Interviewer: The target is an HD/PDEase domain-containing protein from Corynebacterium, possibly just one domain of it, and the binder is an 81-residue minibinder.

The target sequence: MTNFATHPDATIRAAHALAARAHADDVRPGPGGADEPYLRHVERVAEMVEAVGGTPDMIAAALLHDVAEDHPETWESERAGLPADVVKHVEALTKRDGEDYADFVDRAAADERSRAIKLADVRDNHGGLGNLPTDTDAERARVDKLRARYSAALERLERDSGE

The starting binder: SERLRRRLKEVFKQFERRFRQAYREVMKEHGLKVNNDYMDDKIEEILEELVEEIGDLFDDEEELAAELIKRFRERLRERLQ

Backbone model:
């Protein structure tokens, strides 16, 4: 696992510190269904973006991609201190109130760099579905719905052309 | 009722950031972590109770949302005792 807190790039270190502060009280289901820090999700997304040759701004945006969504006041107060391309990518990766998920995915994919980040994000969410509870019919139905959503998003994001 | 459930989904979708902000603020007051994957389910559970109580009292979606957010905070605080 990449240690973004000590990464050679200053923009990546700053983004990691901001993500860690913003998500300090956020968790999600991790392996075995136990809570894991939300920071682990954004770190995995950033690792995938780095692994495919993403720029420092792309890696930083991956770390921050849920800050505007989950902590909009923190985002508004902190975004002026970030490079313009990082801000642009994060805002392209932020779902708007009332926006349909498929439309959001298409909008995020309009730029190749935010597309790469969104693809990594969906891959992490899809890979994490096994962590969700399936003890009741309602829980199983929710997982099935999420699997279908993420599978459809992957199909849209993995296309070779921007048709 | 099914009509009120549909109205709930529309109100939550239209004002989802305000409901999520309210949830996070109450959880923070109690020193609790927010599970981002379950947050919407927990919000909707409480809103379903509230909308059956007051959902027909407001024609305007903004007025309904404002009252729901107010009562949502109160009900969530009650559950966390």
């Amino acid at each position: 696992m990449t240690n973004f807190a000590t990464h050679p790039d200053a923009t990546i270190r700053a983004a990691h510190a901001l993500a860690a502060r913003a998500h300090a009280d956020d968790v999600r289901p991790g392996p075995g269904g136990a809570d894991e820090p939300y920071l682990r999700h954004v770190e995995r997304v950033a690792e995938m973006v780095e692994a495919v040759g993403g720029t420092p701004d792309m890696i930083a945006a991956a770390l921050l991609h849920d800050v505007a969504e989950d902590h909009p006041e923190t985002w508004e107060s902190e975004r002026a201190g970030l490079p313009a391309d990082v801000v642009k990518h994060v805002e392209a990766l932020t779902k708007r109130d009332g926006e349909d998920y498929a439309d959001f995915v298409d909008r995020a994919a309009a730029d190749e760099r935010s597309r790469a980040i969104k693809l990594a994000d969906v891959r992490d969410n899809h890979g994490g579905l096994g962590n969700l509870p399936t003890d009741t019919d309602a829980e199983r139905a929710r997982v099935d719905k999420l699997r279908a959503r993420y599978s459809a998003a992957l199909e849209r994001l993995e296309r070779d052309s921007g048709e | 009722s099914e009509r009120l459930r549909r109205r709930l989904k529309e109100v939550f979708k239209q004002f989802e950031r305000r409901f999520r902000q309210a949830y996070r603020e109450v959880m923070k007051e109690h020193g609790l972590k927010v599970n981002n994957d379950y947050m919407d389910d927990k919000i909707e559970e409480i809103l379903e109770e509230l909308v059956e109580e007051i959902g027909d009292l407001f024609d305007d979606e903004e007025e309904l949302a404002a009252e729901l957010i107010k009562r949502f905070r109160e009900r969530l605080r009650e559950r966390l005792q």

What is the site like?

Designer: It is rich in acidic residues. The binder's first helix faces the target's Glu69, Asp70 and Asp97, a binder loop runs along target residues 24 to 29, and the second helix starts near the target's Arg142. All structures and outcomes here are computed, and none has been tested experimentally.

Interviewer: The first trial changes Gln14 to Leu. The glutamine only grazes the target's Asp97.

Designer: It ranks about the same, so the start remains the incumbent, our best design so far. Leucine brushes the target's Asp97 and Gly98, probably too lightly to matter.

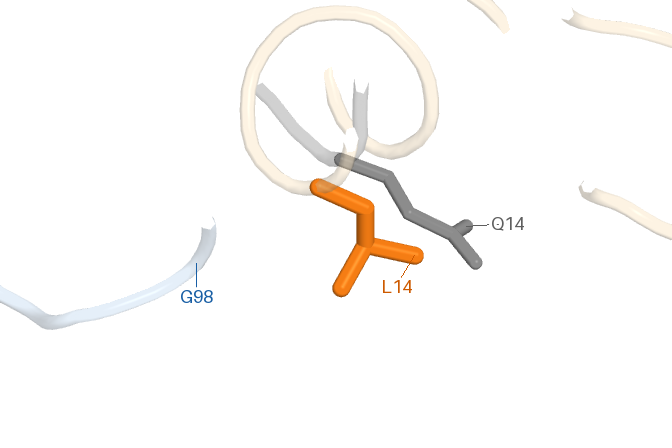
Gln14 to Leu beside target Gly98, with the old side chain gray, the new one orange and the target blue. Each close-up shows one of several predicted models, with close polar atoms joined by dashes; the discussion ignores those that don't recur across predictions.

Interviewer: What about Arg20 to Asn, Arg24 to Thr and Asp37 to Tyr? Arg20 forms a salt bridge with the target's Glu69, Arg24 with its Asp26 and Asp70, and Asp37 with its Arg28.

Designer: That ranks far worse, with no reliable predicted placement. Every edit removes a charge pairing, so none can be singled out.

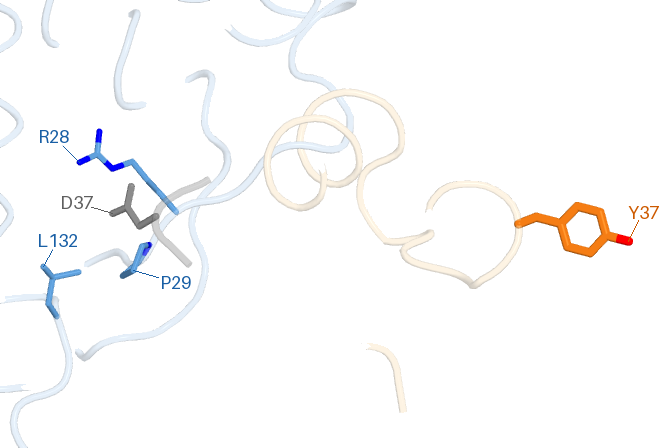
Asp37 to Tyr, overlaid on the earlier pose, with target Arg28, Pro29 and Leu132.

Interviewer: Take Lys13 to Glu with Lys33 to His. Lys13 lies against the target's Gly98, while Lys33 pairs with its Asp25 and hydrogen-bonds to its Ala24 backbone.

Designer: The variant ranks far worse, and its pose is uncertain. Trading away positive charge plausibly suits this acidic surface poorly.

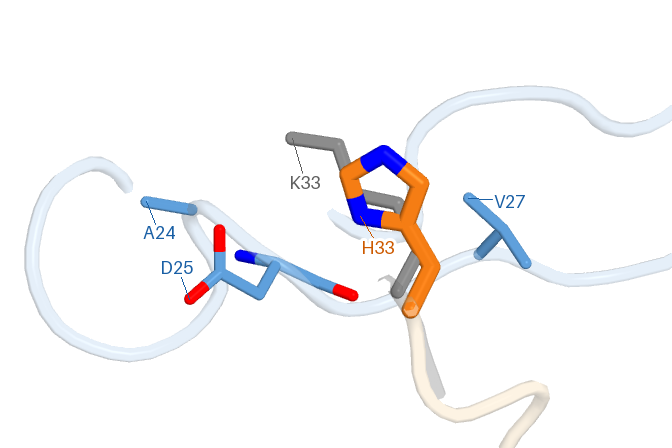
Lys33 to His with target Ala24, Asp25 and Val27.

Interviewer: Next come Arg17 to Glu, Val34 to Phe and Tyr38 to Ser. Arg17 pairs with the target's Glu69 and Asp97, Val34 makes backbone bonds to its Asp25 and Val27, and the binder's Tyr38 rests on its Pro29, Pro133 and Arg142.

Designer: They rank far worse, leaving no trustworthy complex. Charge repulsion, added bulk in the loop or the lost ring could each contribute.

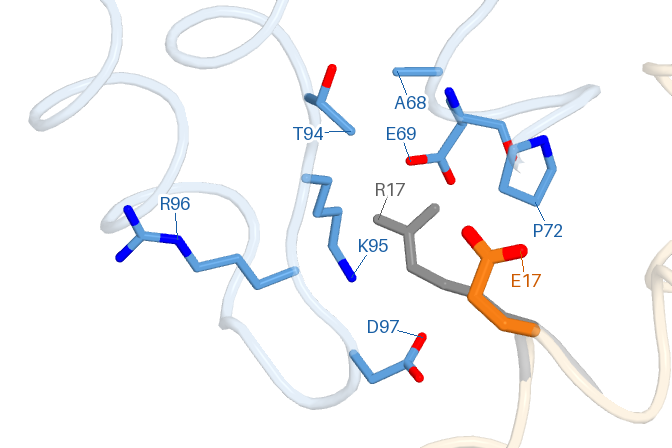
Arg17 to Glu, overlaid on the earlier pose, with target Glu69, Lys95 and Asp97.

Interviewer: And Asn35 to His, where the asparagine leans on the target's Val27?

Designer: The rank is essentially unchanged, and the start stays. Histidine keeps that contact and hydrogen-bonds to the target's Asp35, while the binder's Arg17 loses its pairing with target Glu69. There is no evident net gain.

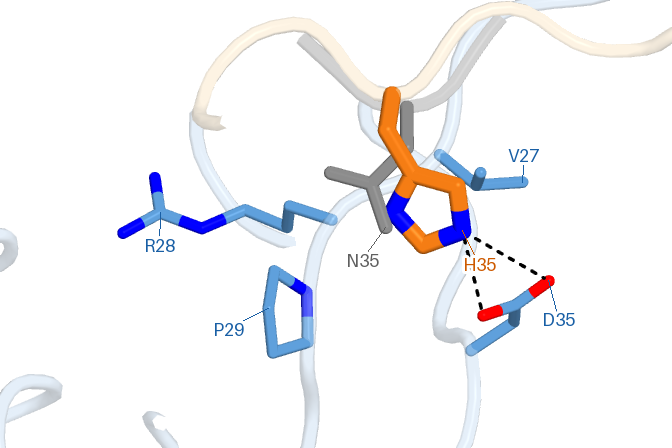
Asn35 to His with target Val27 and Asp35.

Interviewer: Then Asn36 to Asp. The asparagine sits against the target's Asp26 and Tyr38, hydrogen-bonds to its Asp70 and has a backbone bond to its Val27.

Designer: This edit alone ranks far worse, without a dependable pose. Aspartate has nearly the same shape, but replaces a hydrogen-bond donor with negative charge. The neighboring target carboxylates probably repel it.

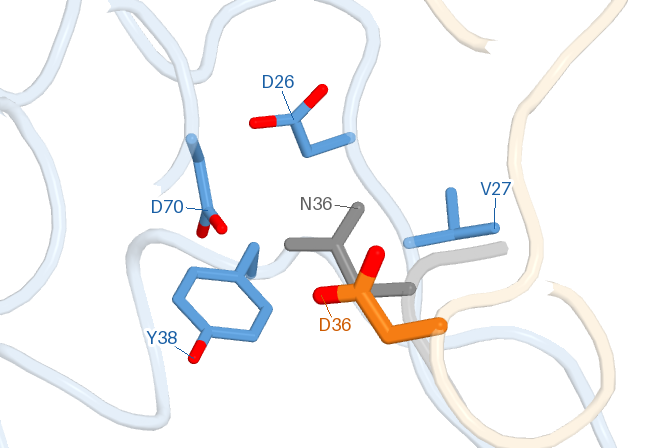
Asn36 to Asp with target Asp26, Val27, Tyr38 and Asp70.

Interviewer: How about Arg24 to Met? Besides its salt bridges, the arginine bonds to the target's Asp70 backbone and touches its His71.

Designer: Methionine ranks far worse, and the prediction cannot settle on a placement. It is long and flexible but cannot pair with carboxylates, which suggests that arginine's charged, hydrogen-bonding tip is what counts.

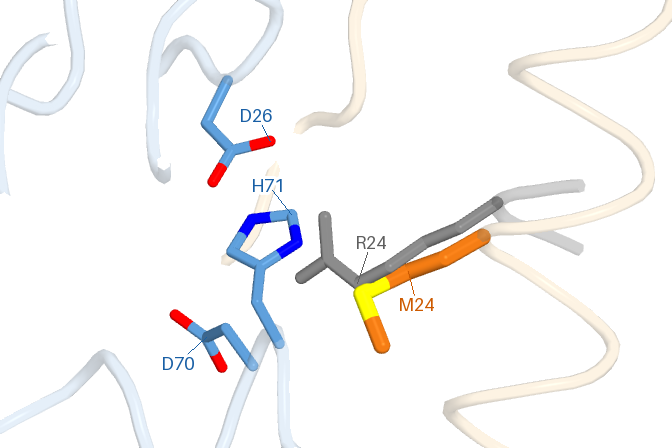
Arg24 to Met with target Asp26, Asp70 and His71.

Interviewer: Now Phe15 to His and Phe72 to Leu. Neither binder residue touches the target consistently.

Designer: The pair ranks better and becomes the incumbent. His15 just reaches the target's Asp97, and Leu72 stays out of contact. Elsewhere, the binder's Asp37 settles against target Arg28, and both Glu16 and Arg17 lose their interactions with target Glu69, one repulsive and one attractive. These shifts don't clearly explain the gain.

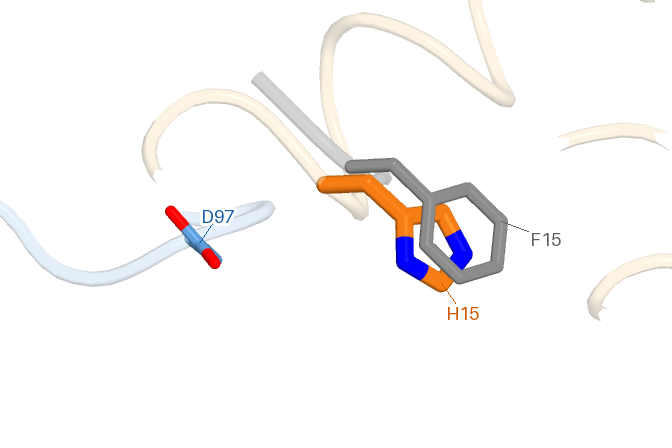
Phe15 to His with target Asp97.

Interviewer: On that background, consider Asn36 to Lys, at the position that hydrogen-bonds to the target's Asp70.

Designer: Lysine ranks better and is carried forward. It keeps the backbone bond to the target's Val27, hydrogen-bonds to the target's Tyr38 and forms salt bridges with its Asp66 and Asp70. A long, positive side chain seems to complement the acidic cluster, which also fits the aspartate result.

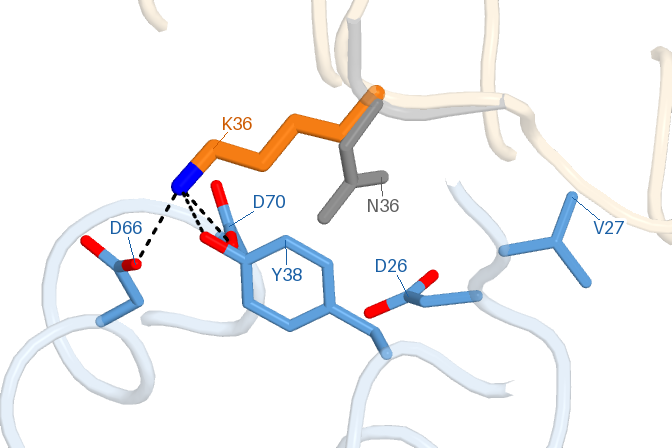
Asn36 to Lys with target Tyr38, Asp66 and Asp70.

Interviewer: What happens with Gln21 to Asn and Lys36 to Pro? Gln21 hydrogen-bonds to the target's Glu73, and Lys36 has the bonds you just described.

Designer: Together they rank far worse. The shorter Asn21 hardly reaches that glutamate. Proline touches the target's Asp26, Tyr38 and Asp70, but has neither a charge nor a backbone NH, and lysine's bonds disappear. The binder's Arg24 also loses its salt bridge to target Asp70. I suspect the proline, though it isn't isolated.

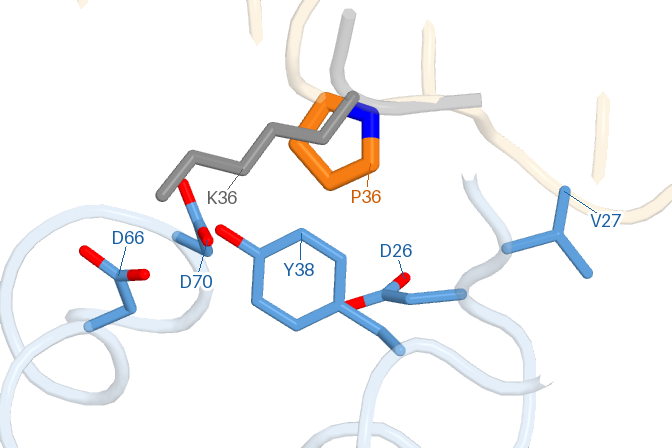
Lys36 to Pro with target Val27, Asp66 and Asp70.

Interviewer: Another trial combines Lys13 to Leu with Lys33 to His. In the incumbent, these lysines pair with the target's Asp100 and Asp25, respectively.

Designer: It ranks far worse. Leu13 keeps the backbone bond to the target's Gly98, and His33 still lies on its Asp25 and Val27, but neither makes a salt bridge. Contact alone apparently cannot replace charge at one or both positions.

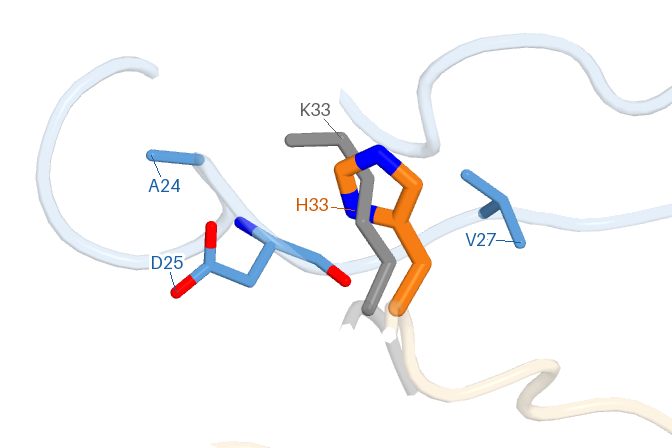
Lys33 to His with target Ala24, Asp25 and Val27.

Interviewer: Consider Arg24 to Glu, Lys33 to Tyr and Asp41 to Glu. Arg24 and Lys33 hold their target aspartates, and Asp41 pairs with the target's Arg142.

Designer: The combination ranks far worse and yields no convincing pose. Given the methionine result, reversing the charge at 24 could be enough, so we learn little about the other edits.

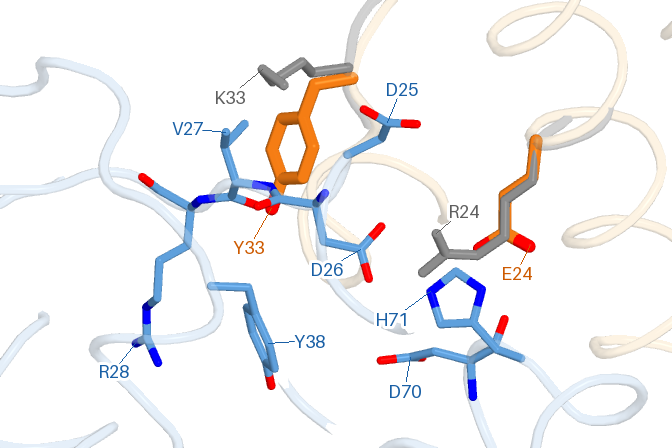
Lys33 to Tyr and Arg24 to Glu, overlaid on the earlier pose, with target Asp25, Asp26 and Asp70.

Interviewer: And Arg20 to Tyr with Val34 to Glu? Arg20 still pairs with the target's Glu69, and Val34 bonds to its Asp25 and Val27 through the backbone.

Designer: These rank far worse. Tyr20 lies against the glutamate, while Glu34 loses the backbone bonds and only skims target Val27. The neighboring Lys33 lets go of target Ala24 and its salt bridge to Asp25. A dislodged loop is a plausible cause, although either edit could contribute.

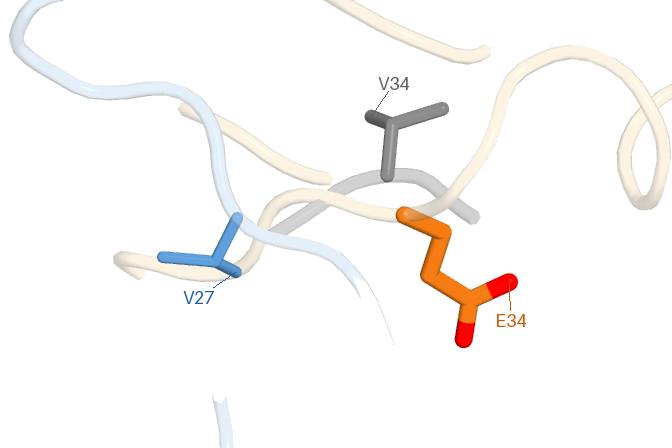
Val34 to Glu beside target Val27, with the old binder overlaid on the new pose.

Interviewer: Next, Asp37 to Tyr and Tyr38 to Glu in the binder. Asp37 touches the target's Arg28 and Pro29 and has a backbone bond to its Arg142. The old tyrosine rests on that proline and Arg142.

Designer: The ranking is about level, so the incumbent stays. Glu38 makes no lasting contact, but Tyr37 spreads across the target's Arg28, Pro29, Leu132, Arg142 and Leu146. The new ring may compensate for the old one.

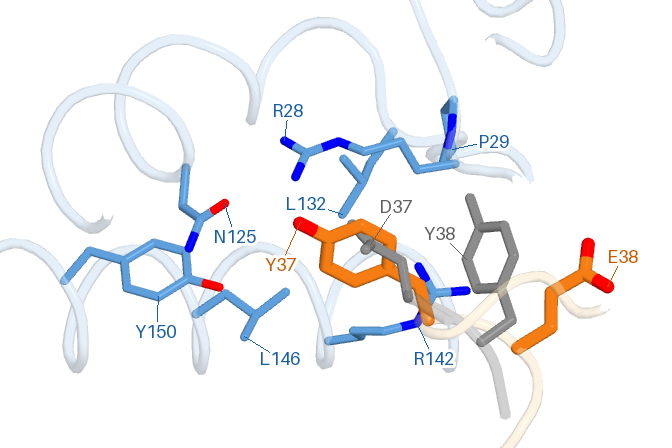
Asp37 to Tyr and Tyr38 to Glu with target Pro29, Leu132, Arg142 and Leu146.

Interviewer: What of Gln14 to Asn, Arg20 to Asp and Asp37 to Ile? Gln14 grazes the target's Asp97 and Gly98, Arg20 pairs with its Glu69, and Asp37 sits on its Arg28 and Pro29.

Designer: This set ranks better, and all three edits enter the incumbent. Asn14 stays peripheral, Asp20 has no stable contact, and Ile37 rests on the target's Pro29. The binder's Gln21 now bonds to the target's Asp70 backbone and touches its Pro72. Nonpolar packing or a reseated helix may help, but no edit can take the credit. Arg20's salt bridge is evidently dispensable here.

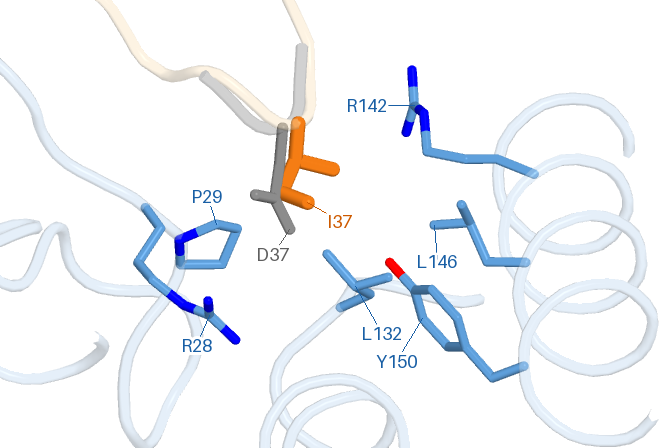
Asp37 to Ile with target Arg28, Pro29 and Leu132.

Interviewer: Then Arg17 to Lys and Lys36 to Asp. Arg17 now touches the target's Pro72 and has a backbone bond to its Asp97. Lys36 pairs with its Asp66, Glu69 and Asp70.

Designer: The result ranks far worse, with no credible placement. Position 17 keeps its charge, whereas Asp36 would face a cluster of like charges. That is the likelier cause, since aspartate alone was damaging there.

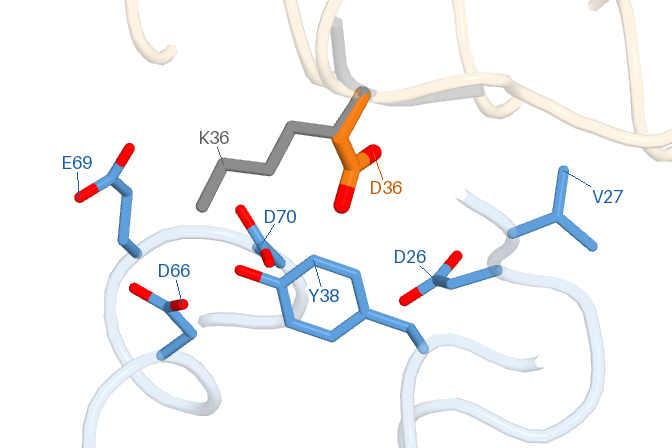
Lys36 to Asp, overlaid on the earlier pose, with target Asp66, Glu69 and Asp70.

Interviewer: How does Asn35 to Tyr fare? The asparagine now touches the target's Val27 and Arg28.

Designer: It ranks much the same and isn't kept. Like histidine, tyrosine contacts the target's Val27 and hydrogen-bonds to its Asp35. The binder's Lys36 loses its backbone bond to that valine, perhaps offsetting any benefit.

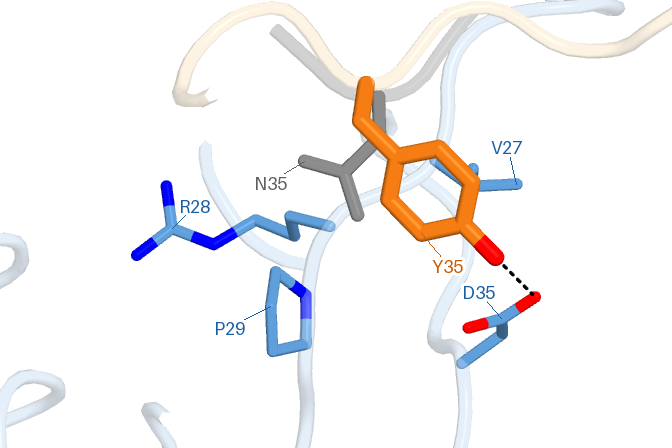
Asn35 to Tyr with target Val27 and Asp35.

Interviewer: Take Gln21 to Leu, Val34 to Ile and Tyr38 to Asp. Gln21 bonds to the target's Asp70 backbone, Val34 to its Asp25 and Val27, and the binder's Tyr38 covers its Pro29, Leu132 and Arg142.

Designer: They rank worse. Leu21 touches the target's Pro72 but loses the hydrogen bond, and Ile34 preserves the backbone pairing. Asp38 gains a salt bridge to target Arg142, while binder residues 35 and 36 loosen from target Val27. The new charge pair seemingly cannot make up for the combined losses.

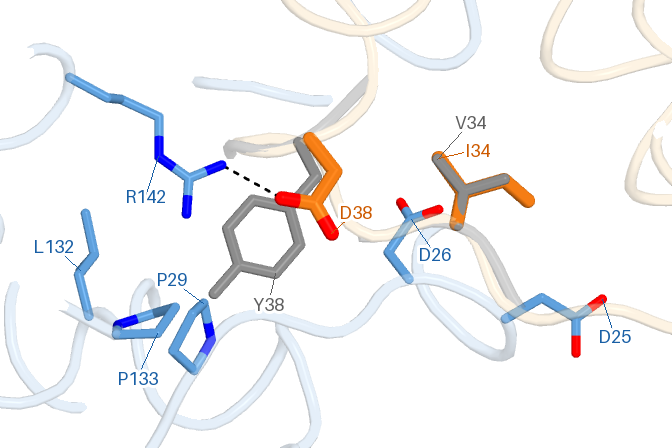
Val34 to Ile and Tyr38 to Asp with target Asp25, Pro29, Leu132 and Arg142.

Interviewer: Which design comes out best overall?

Designer: The one carrying Gln14 to Asn, Phe15 to His, Arg20 to Asp, Asn36 to Lys, Asp37 to Ile and Phe72 to Leu. It ranks far better than the start, with a confidently predicted interface.

Its sequence: SERLRRRLKEVFKNHERRFDQAYREVMKEHGLKVNKIYMDDKIEEILEELVEEIGDLFDDEEELAAELIKRLRERLRERLQ

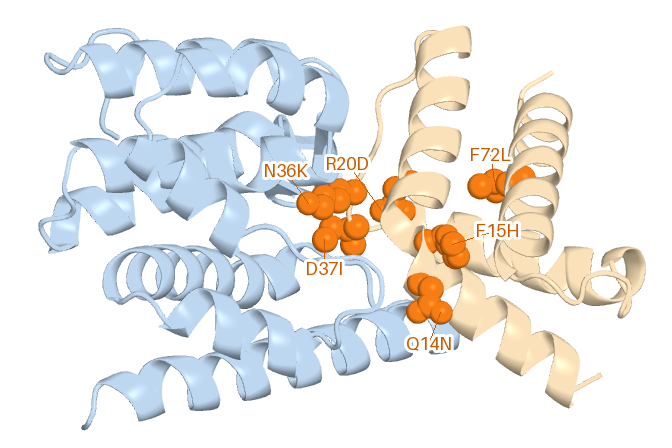
The final complex, with the target pale blue, the binder pale orange and side chains that differ from the start as orange spheres.

Interviewer: So what does this target want from a binder?

Designer: The predictions most clearly favor positive charge at binder positions 24 and 36: arginine against the target's Asp26 and Asp70, and lysine among its Asp66, Glu69 and Asp70. Combined edits also support keeping Lys13, Lys33 and the hydrogen-bonding Gln21, along with a residue like Val34 that preserves backbone pairing with the target's Asp25 and Val27.

Around the target's Pro29 and Leu132, they favor nonpolar or aromatic packing from binder positions 37 and 38, with Asp41 pairing to the target's Arg142 nearby. Positions 14 and 35 tolerate the substitutions tried. The predictions argue against an acid at 36 or losing the charge at 24, and, less certainly, against proline at 36 or glutamate at 34.